# Design review: an antibody Fv against a MIP18 family-like protein

The target is a bacterial MIP18 family-like domain-containing protein.

Target sequence: MVTEAEVRAVLDHVFHPSFGMSLTALEMVHAVRVSSSSIEVDLVMNCPGCPGAEGALALARRMLHALIGEGAVRLMVLPLVWRPPWE

Starting Fv, numbered sequentially along each of VH and VL: VH: QVQLVQSGAEVKKPGASVKVSCKASGYTFTDYDINWVRQAPGQGLEWMGDIDWETGYKQYDKKFQGRVTMTRDTSISTAYMELSRLRSDDTAVYYCAREDPLFIYNSEESVWGQGTTVTVSS VL: DIQMTQSPSFLSASVGDRVTITCRASQGISYRLAWYQQKPEKAPKRLIYAAYYLESGVPSRFSGSGSGTEFTLTISSLQPEDFATYYCQQFSIDSRTFGQGTKLEIK

Predicted structure:
Amino acid sequence: MVTEAEVRAVLDHVFHPSFGMSLTALEMVHAVRVSSSSIEVDLVMNCPGCPGAEGALALARRMLHALIGEGAVRLMVLPLVWRPPWE
Amino acid sequence: QVQLVQSGAEVKKPGASVKVSCKASGYTFTDYDINWVRQAPGQGLEWMGDIDWETGYKQYDKKFQGRVTMTRDTSISTAYMELSRLRSDDTAVYYCAREDPLFIYNSEESVWGQGTTVTVSS
Amino acid sequence: DIQMTQSPSFLSASVGDRVTITCRASQGISYRLAWYQQKPEKAPKRLIYAAYYLESGVPSRFSGSGSGTEFTLTISSLQPEDFATYYCQQFSIDSRTFGQGTKLEIK
């Protein structure tokens, strides 16, 4: 069974193009929930609809599918204001 | 424009099976899930399950586990829901609905079929 | 399983009224809640997803709020076309659950 730690480790390899930092380093991974059949990730992002962000999220989904094998991967950008870790 | 067009109404006897089709047209990508939701006359909405379009992975509500099978044929952009061992309380309108598993905030991704009426009667 | 309880089940209101519909989850679901509108003999139409995001083409008089276990749909000034049945839906991990619905009728 996939663990939340394994999910976060995968997401630490997904880089945001605008910042050159991983989603985890940017503190954009708000919550992770796992089951035997699903990975669910809540994100808080600076610009959810910006072009570079969509590519990073699509890559994250592909990598998490590779992690879980047979299962669902669901990402969602929450309606929260992102606070950069350097502020 | 993406549309989901479902197969026509069905009348079935108890114990039979029904297979409802849901064809996507105006299609752009295979990144969406297809959900199946039903509604008995005068009742609320009831989620039955979903199928991941890309992988074919399925999740069913426990109520339907063992009686429902969801499949898809990507070559003709069509999803299927089959419900077996029908009972009179399976009489309902059955909907397919597209869901974006990413939930990215920048466009409408919720598209529903027109519904398929299935009547189960002696 | 996560149960969703809507209140009220039935609501009678006049055009121009402010209307509030509440949905409560039996356990925390973060922001993973959607609101749907359904008119007779039609498929449901999603109004709000992620508890807050207004679907494209939905009038700004509709708004959502809440997180965790308690959620609210508000219609700020009721219009004739808003008389319908409203459902909340949770879409947390492994399941989807609809509330029982709120029928909104003309007073």

All structures and outcomes described here are computed predictions, plausible but not verified by measurement.

## 1. VL S30->N

There is reason to expect that VL S30->N makes binding neither stronger nor weaker than in the starting design. In CDR-L1, asparagine hydrogen-bonds to target D42 just as serine does. Some polar contacts drop out elsewhere, including the salt bridge from VH D33 to target R74, without an evident cost. The starting design remains the incumbent.

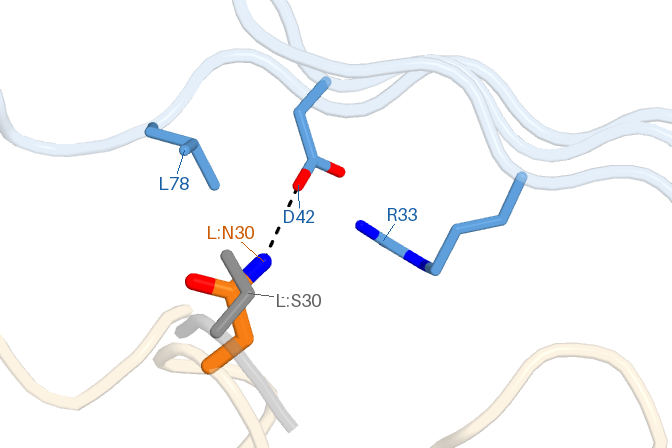
VL S30->N beside target R33, D42 and L78, with the old side chain gray, the new one orange and target residues blue. Here and below, any dashes link polar atoms that lie close in one sampled model; the text goes by what most predictions agree on, which may be fewer bonds.

## 2. VH Y57->E

Our model estimates that VH Y57->E greatly diminishes binding. The CDR-H2 tyrosine lies against target loop residues S37, E70 and G71, whereas glutamate reaches only E70, bringing negative charges together. Repulsion and the loss of the broad ring are the likely causes. The incumbent stays.

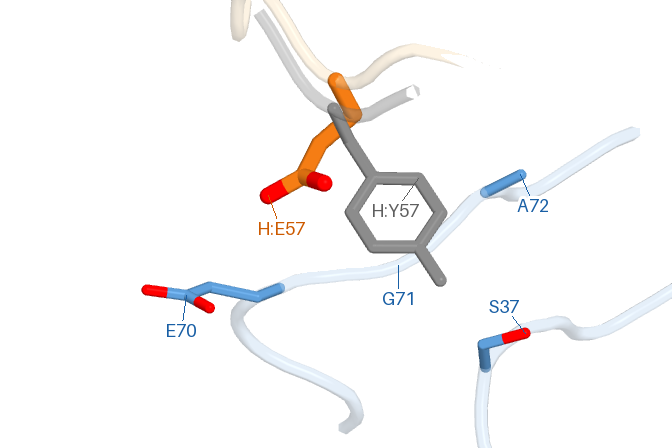
VH Y57->E with target S37, E70, G71 and A72.

## 3. VL F91->P

Under VL F91->P, predicted affinity for the target goes down. The CDR-L3 phenylalanine rests on target M76, and proline exchanges that contact for a backbone hydrogen bond to target R74. Nearby, VL I93 loses its backbone bond to target E40. An aromatic ring suits methionine, and the new bond probably cannot make up for its removal. The change is dropped.

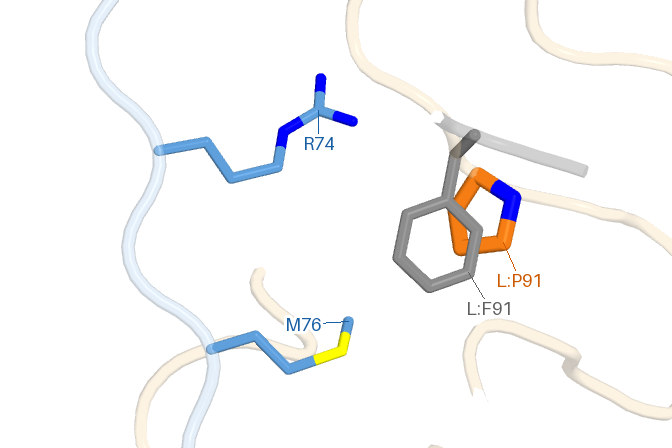
VL F91->P with target R74 and M76.

## 4. VH L102->I + VH S107->R

Note on VH L102->I + VH S107->R: predicted binding goes up. Both changes lie in CDR-H3. Isoleucine keeps leucine's contacts with target R61 and L75 and adds L57 on the target helix. Serine has no steady partner, but the longer, positive arginine forms a salt bridge with target E54. VH F103 also gains backbone hydrogen bonds to target strand residues L75 and V77.

Hydrophobic fit, charge pairing and backbone pairing may all contribute, and neither change is tested alone. This mutant becomes the incumbent.

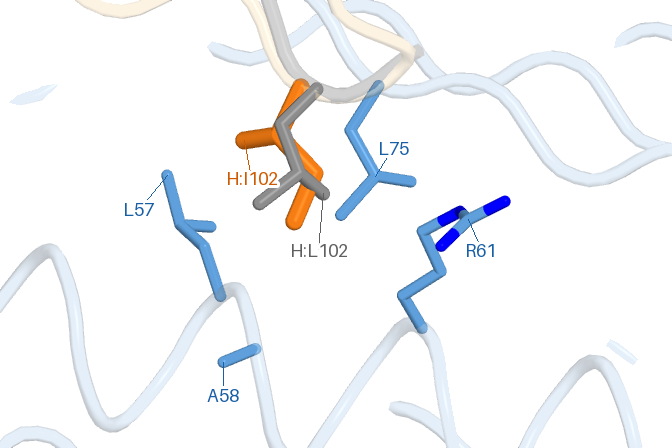
VH L102->I with target L57, A58, R61 and L75.

## 5. VL S30->N

There is reason to expect that VL S30->N, made on the new incumbent, weakens binding. Either side chain hydrogen-bonds to target D42, and the only other difference is an added contact between VL I93 and target S38. The contacts do not explain the decline, though comparison with mutant 1 suggests that a change can be neutral in one background and costly in another. Serine stays.

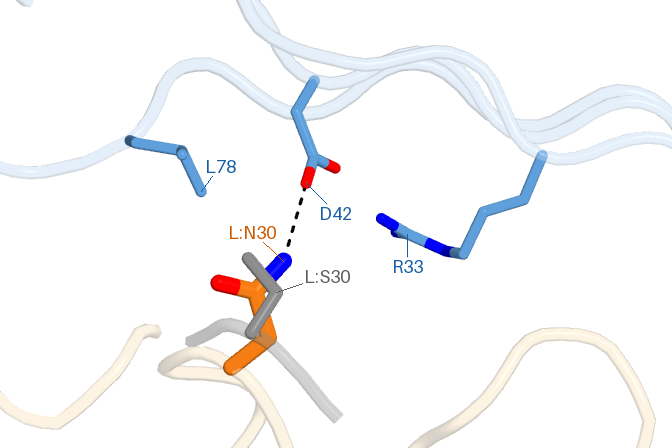
VL S30->N with target R33, D42 and L78.

## 6. VH Y57->W + VL I93->F

Our model estimates that VH Y57->W + VL I93->F diminishes binding. Tryptophan covers target E70, G71 and A72, as tyrosine does in the incumbent, and adds S37. In CDR-L3, phenylalanine retains isoleucine's backbone bonds and its contact with target R33, but trades target V34 and S35 for E40. VH Q59 loses its hydrogen bond to target S38. The larger rings may fit this patch less well, although their separate effects are unknown. Neither is kept.

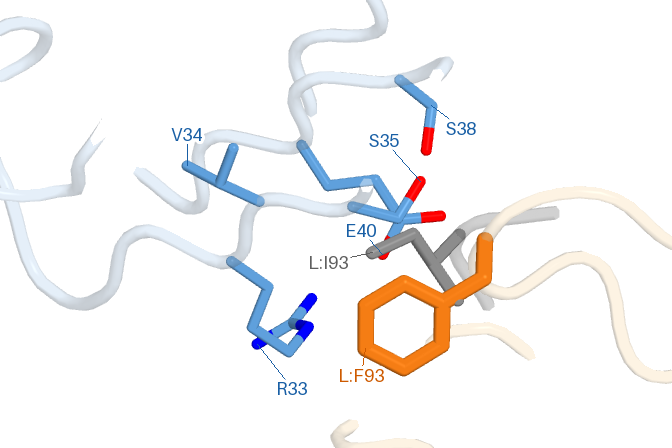
VL I93->F with target R33, V34, S35, S38 and E40.

## 7. VH Y57->H + VL R96->Y

Under VH Y57->H + VL R96->Y, modelled affinity falls sharply. Histidine holds on to target E70 and G71 and exchanges A72 for S37. In CDR-L3, tyrosine replaces a positive charge close to target R74 with a ring that touches and hydrogen-bonds to it.

That looks favorable locally, but VH Q59 loses its bonds to target S38 and R74, and VH Y105 leaves target P48. These losses may outweigh the relief of repulsion, and neither change can be singled out. The incumbent stands.

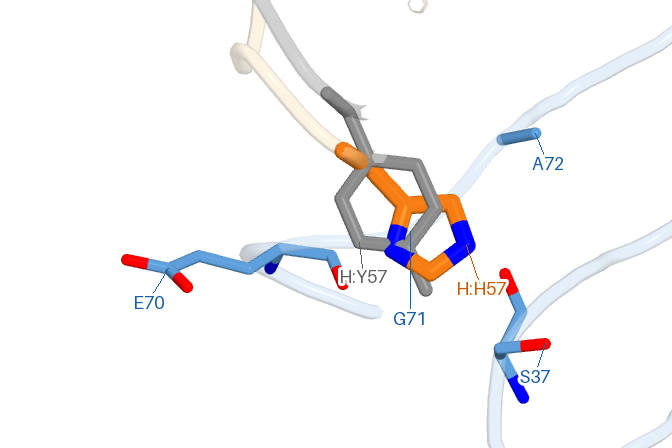
VH Y57->H with target S37, E70, G71 and A72.

## 8. VL S92->T

Note on VL S92->T: predicted binding goes down. In the incumbent, this CDR-L3 serine hydrogen-bonds to target E40, which threonine only grazes despite keeping a hydroxyl. VH Q59 also loses its bonds to target S38 and R74, and VL I93 trades target V34 for E40. The cost may lie in this wider rearrangement. The change is dropped.

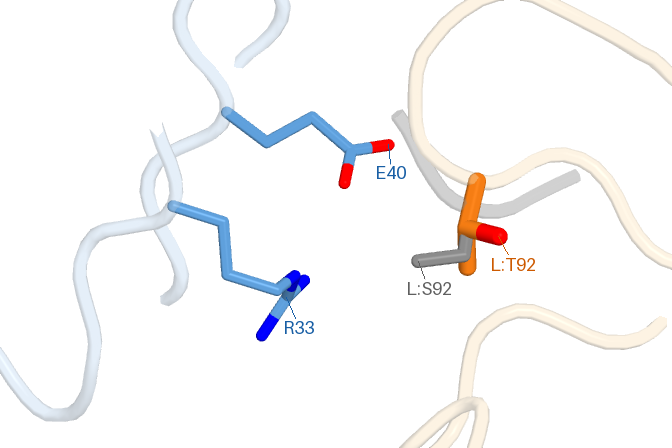
VL S92->T with target R33 and E40.

## 9. VH Q59->T

There is reason to expect that VH Q59->T makes binding weaker. The CDR-H2 glutamine links target S38 and R74 through hydrogen bonds, while threonine makes no lasting contact, probably because it is too short. The salt bridge from VH R107 to target E54 also disappears. Glutamine stays.

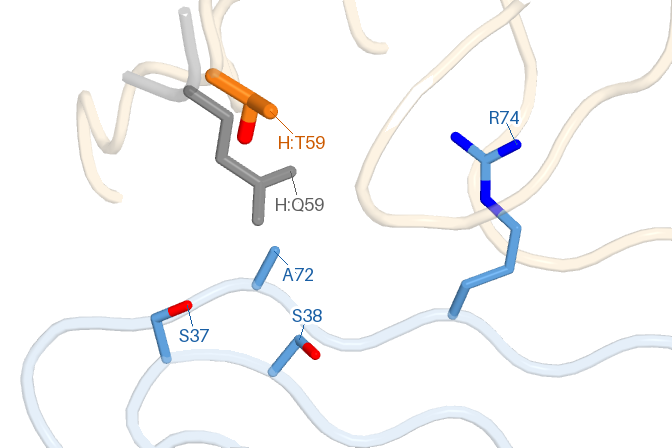
VH Q59->T with target S37, S38, A72 and R74.

## 10. VL S30->L

Our model estimates that VL S30->L diminishes binding. Leucine cannot reproduce serine's hydrogen bond to target D42 and hardly meets that residue. Next door, VL Y31 loses target L78, and the VH Q59 hydrogen bonds go too. A nonpolar side chain seems a poor partner for this carboxylate, and the asparagine mutants suggest that small size may matter as well. The incumbent is unchanged.

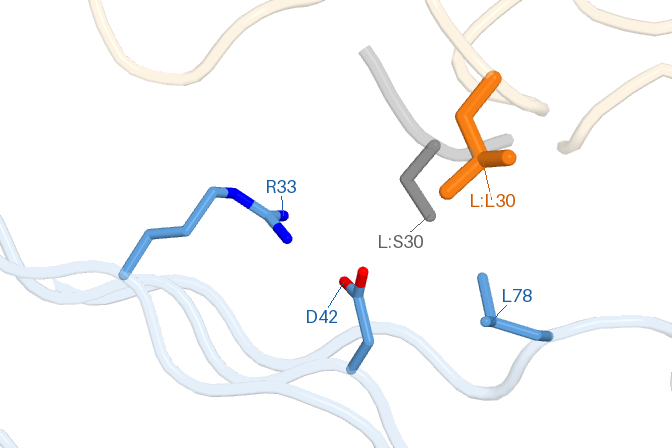
VL S30->L with target R33, D42 and L78.

## 11. VH F103->I

Under VH F103->I, predicted affinity goes up. Both residues sit against target M76 and pair their CDR-H3 backbone with target L75 and V77, so the contacts alone do not explain the gain. One possibility is that beta-branched isoleucine favors the extended backbone needed to lie alongside a strand. This mutant becomes the incumbent, carrying VH I102 and VH R107 with it.

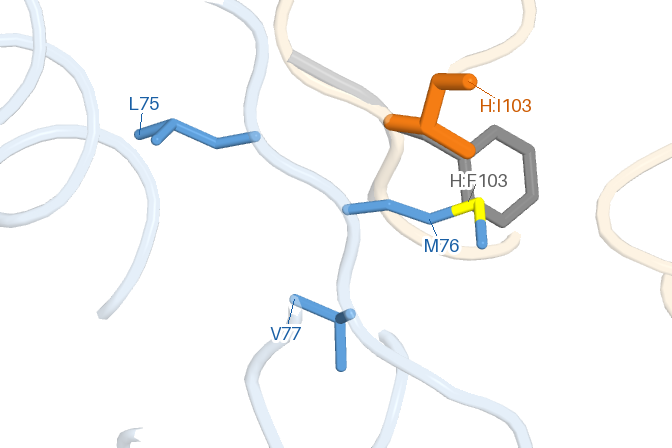
VH F103->I with target L75, M76 and V77.

## 12. VH P101->I

Note on VH P101->I: predicted binding drops steeply. Isoleucine preserves the CDR-H3 proline's contact with target R61 and its backbone bond to target L75, and also reaches target R74. Further along, VH I102 loses target A58, and VH I104 trades target G49 for P48. Even a new salt bridge from VH E54 to target R61 does not compensate. Proline's rigid ring may set the loop's shape for the residues that follow. The change is dropped.

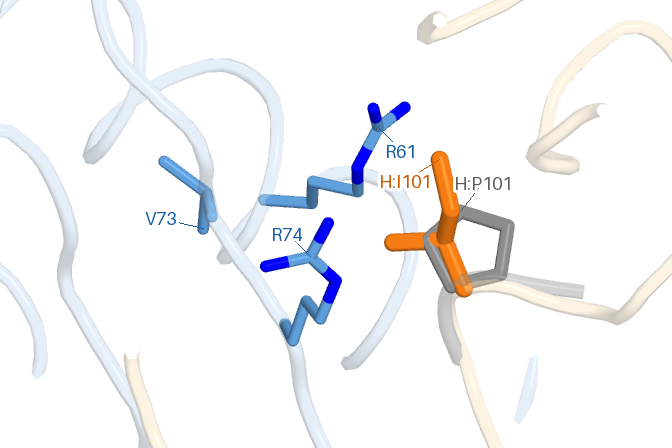
VH P101->I with target R61, V73 and R74.

## 13. VH P101->Y

There is reason to expect that VH P101->Y makes binding weaker. Tyrosine also keeps the contacts with target R61 and L75, and VH I102 again loses target A58. That quite different replacements share this loss supports a shaping role for proline, though the contacts do not show why isoleucine costs more. Proline stays.

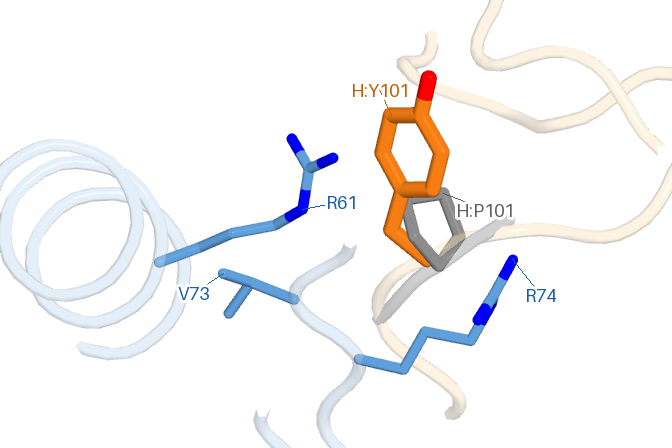
VH P101->Y with target R61, V73 and R74.

## 14. VH I103->F + VL D94->L

Our model estimates that VH I103->F + VL D94->L greatly diminishes binding. Phenylalanine makes the same contacts as isoleucine but undoes mutant 11, so it probably accounts for some of the decline. In CDR-L3, aspartate hydrogen-bonds to target S35, S37 and S38, whereas leucine only brushes them, and the VH Q59 bonds vanish too. Taking a polar partner from this serine cluster plausibly adds to the cost, though VL D94->L is not tested alone. Neither change is kept.

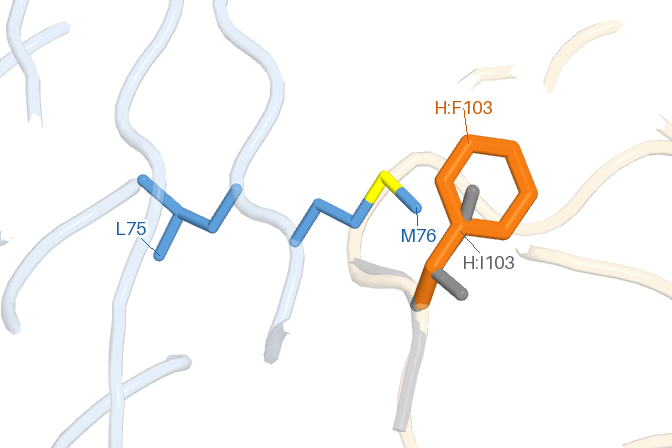
VH I103->F with target L75 and M76.

## 15. VL S92->I

Under VL S92->I, computed affinity holds steady. Isoleucine gives up serine's hydrogen bond to target E40 and leans on target R33 instead. VH Q59 keeps its bonds and adds one to target S37. The bond to target E40 therefore appears replaceable, and the undisturbed VH Q59 contacts may help explain why isoleucine fares better than threonine. With no clear gain, the incumbent stays.

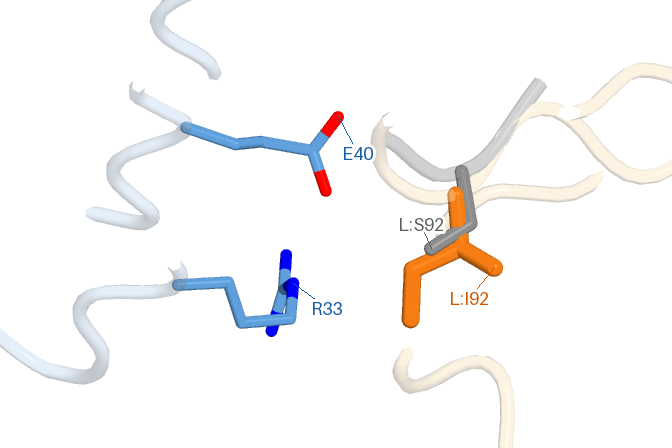
VL S92->I with target R33 and E40.

## 16. VL I93->Y

Note on VL I93->Y: predicted binding goes down. Tyrosine retains target R33 and the backbone bond to target E40, but loses target V34 and S35 and the backbone bond to target R74. VH Q59 also lets go of target S38. The resemblance to phenylalanine in mutant 6 suggests that a compact aliphatic side chain fits this strand better than a ring. The change is dropped.

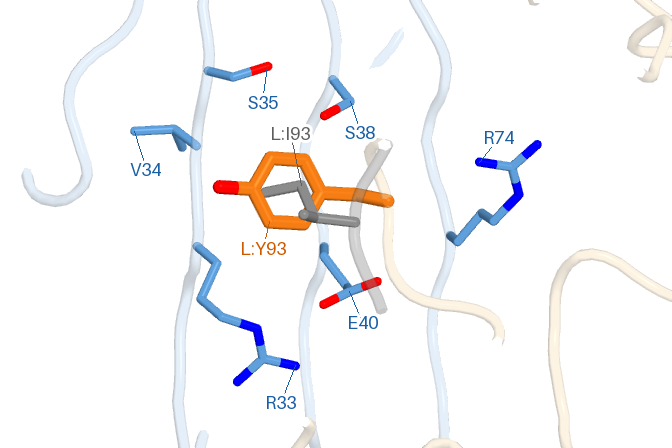
VL I93->Y with target R33, V34, S35, S38, E40 and R74.

## The final design

The best design is mutant 11, which carries VH L102->I + VH F103->I + VH S107->R. It is predicted to bind far better than the starting design, and its interface is modelled with confidence.

Final sequence: VH: QVQLVQSGAEVKKPGASVKVSCKASGYTFTDYDINWVRQAPGQGLEWMGDIDWETGYKQYDKKFQGRVTMTRDTSISTAYMELSRLRSDDTAVYYCAREDPIIIYNREESVWGQGTTVTVSS VL: DIQMTQSPSFLSASVGDRVTITCRASQGISYRLAWYQQKPEKAPKRLIYAAYYLESGVPSRFSGSGSGTEFTLTISSLQPEDFATYYCQQFSIDSRTFGQGTKLEIK

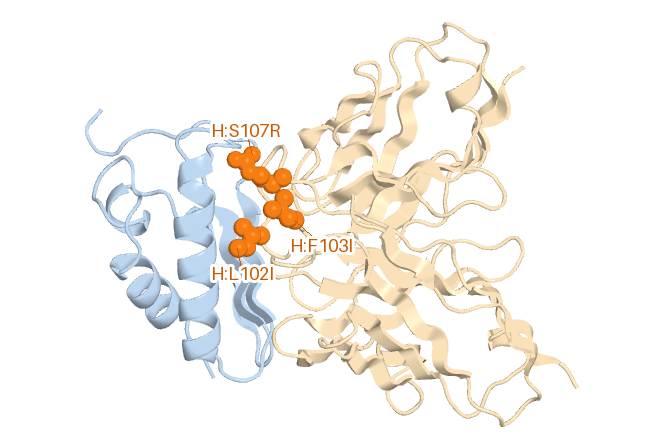
The final complex, with the target pale blue, the binder pale orange and the side chains that differ from the start as orange spheres.

## What this target wants from a binder

The predictions favor a CDR-H3 whose backbone pairs with the target strand at L75 and V77 while its side chains meet the target helix. That means proline at VH 101 and isoleucine at VH 103. Isoleucine at VH 102 and arginine at VH 107, facing target L57 and E54 respectively, are supported as a pair.

Around that loop, the favored interface matches charges. VH D31 and D52 pair with target R61, VH D33 and D50 with target R74, and VL R32 with target E40 and D42. VL Y31, Y52 and Y53 surround target P79. None of these binder positions is varied, so their importance is inferred from structure alone.

Among the tested positions, the predictions favor aromatic rings at VH 57, over target E70 and G71, and at VL 91, against target M76. They also favor isoleucine at VL 93 and hydrogen-bonding side chains of suitable reach: glutamine at VH 59, serine at VL 30 and probably aspartate at VL 94. VL 92 accepts serine or isoleucine, with threonine less favored.

They argue against a negative charge beside target E70, proline at VL 91, rings at VL 93, replacing VH P101, and nonpolar side chains facing target D42 or the serines around target S37. A new local contact is weak evidence of progress, because several mutants gain one while losing others and are predicted to bind less well.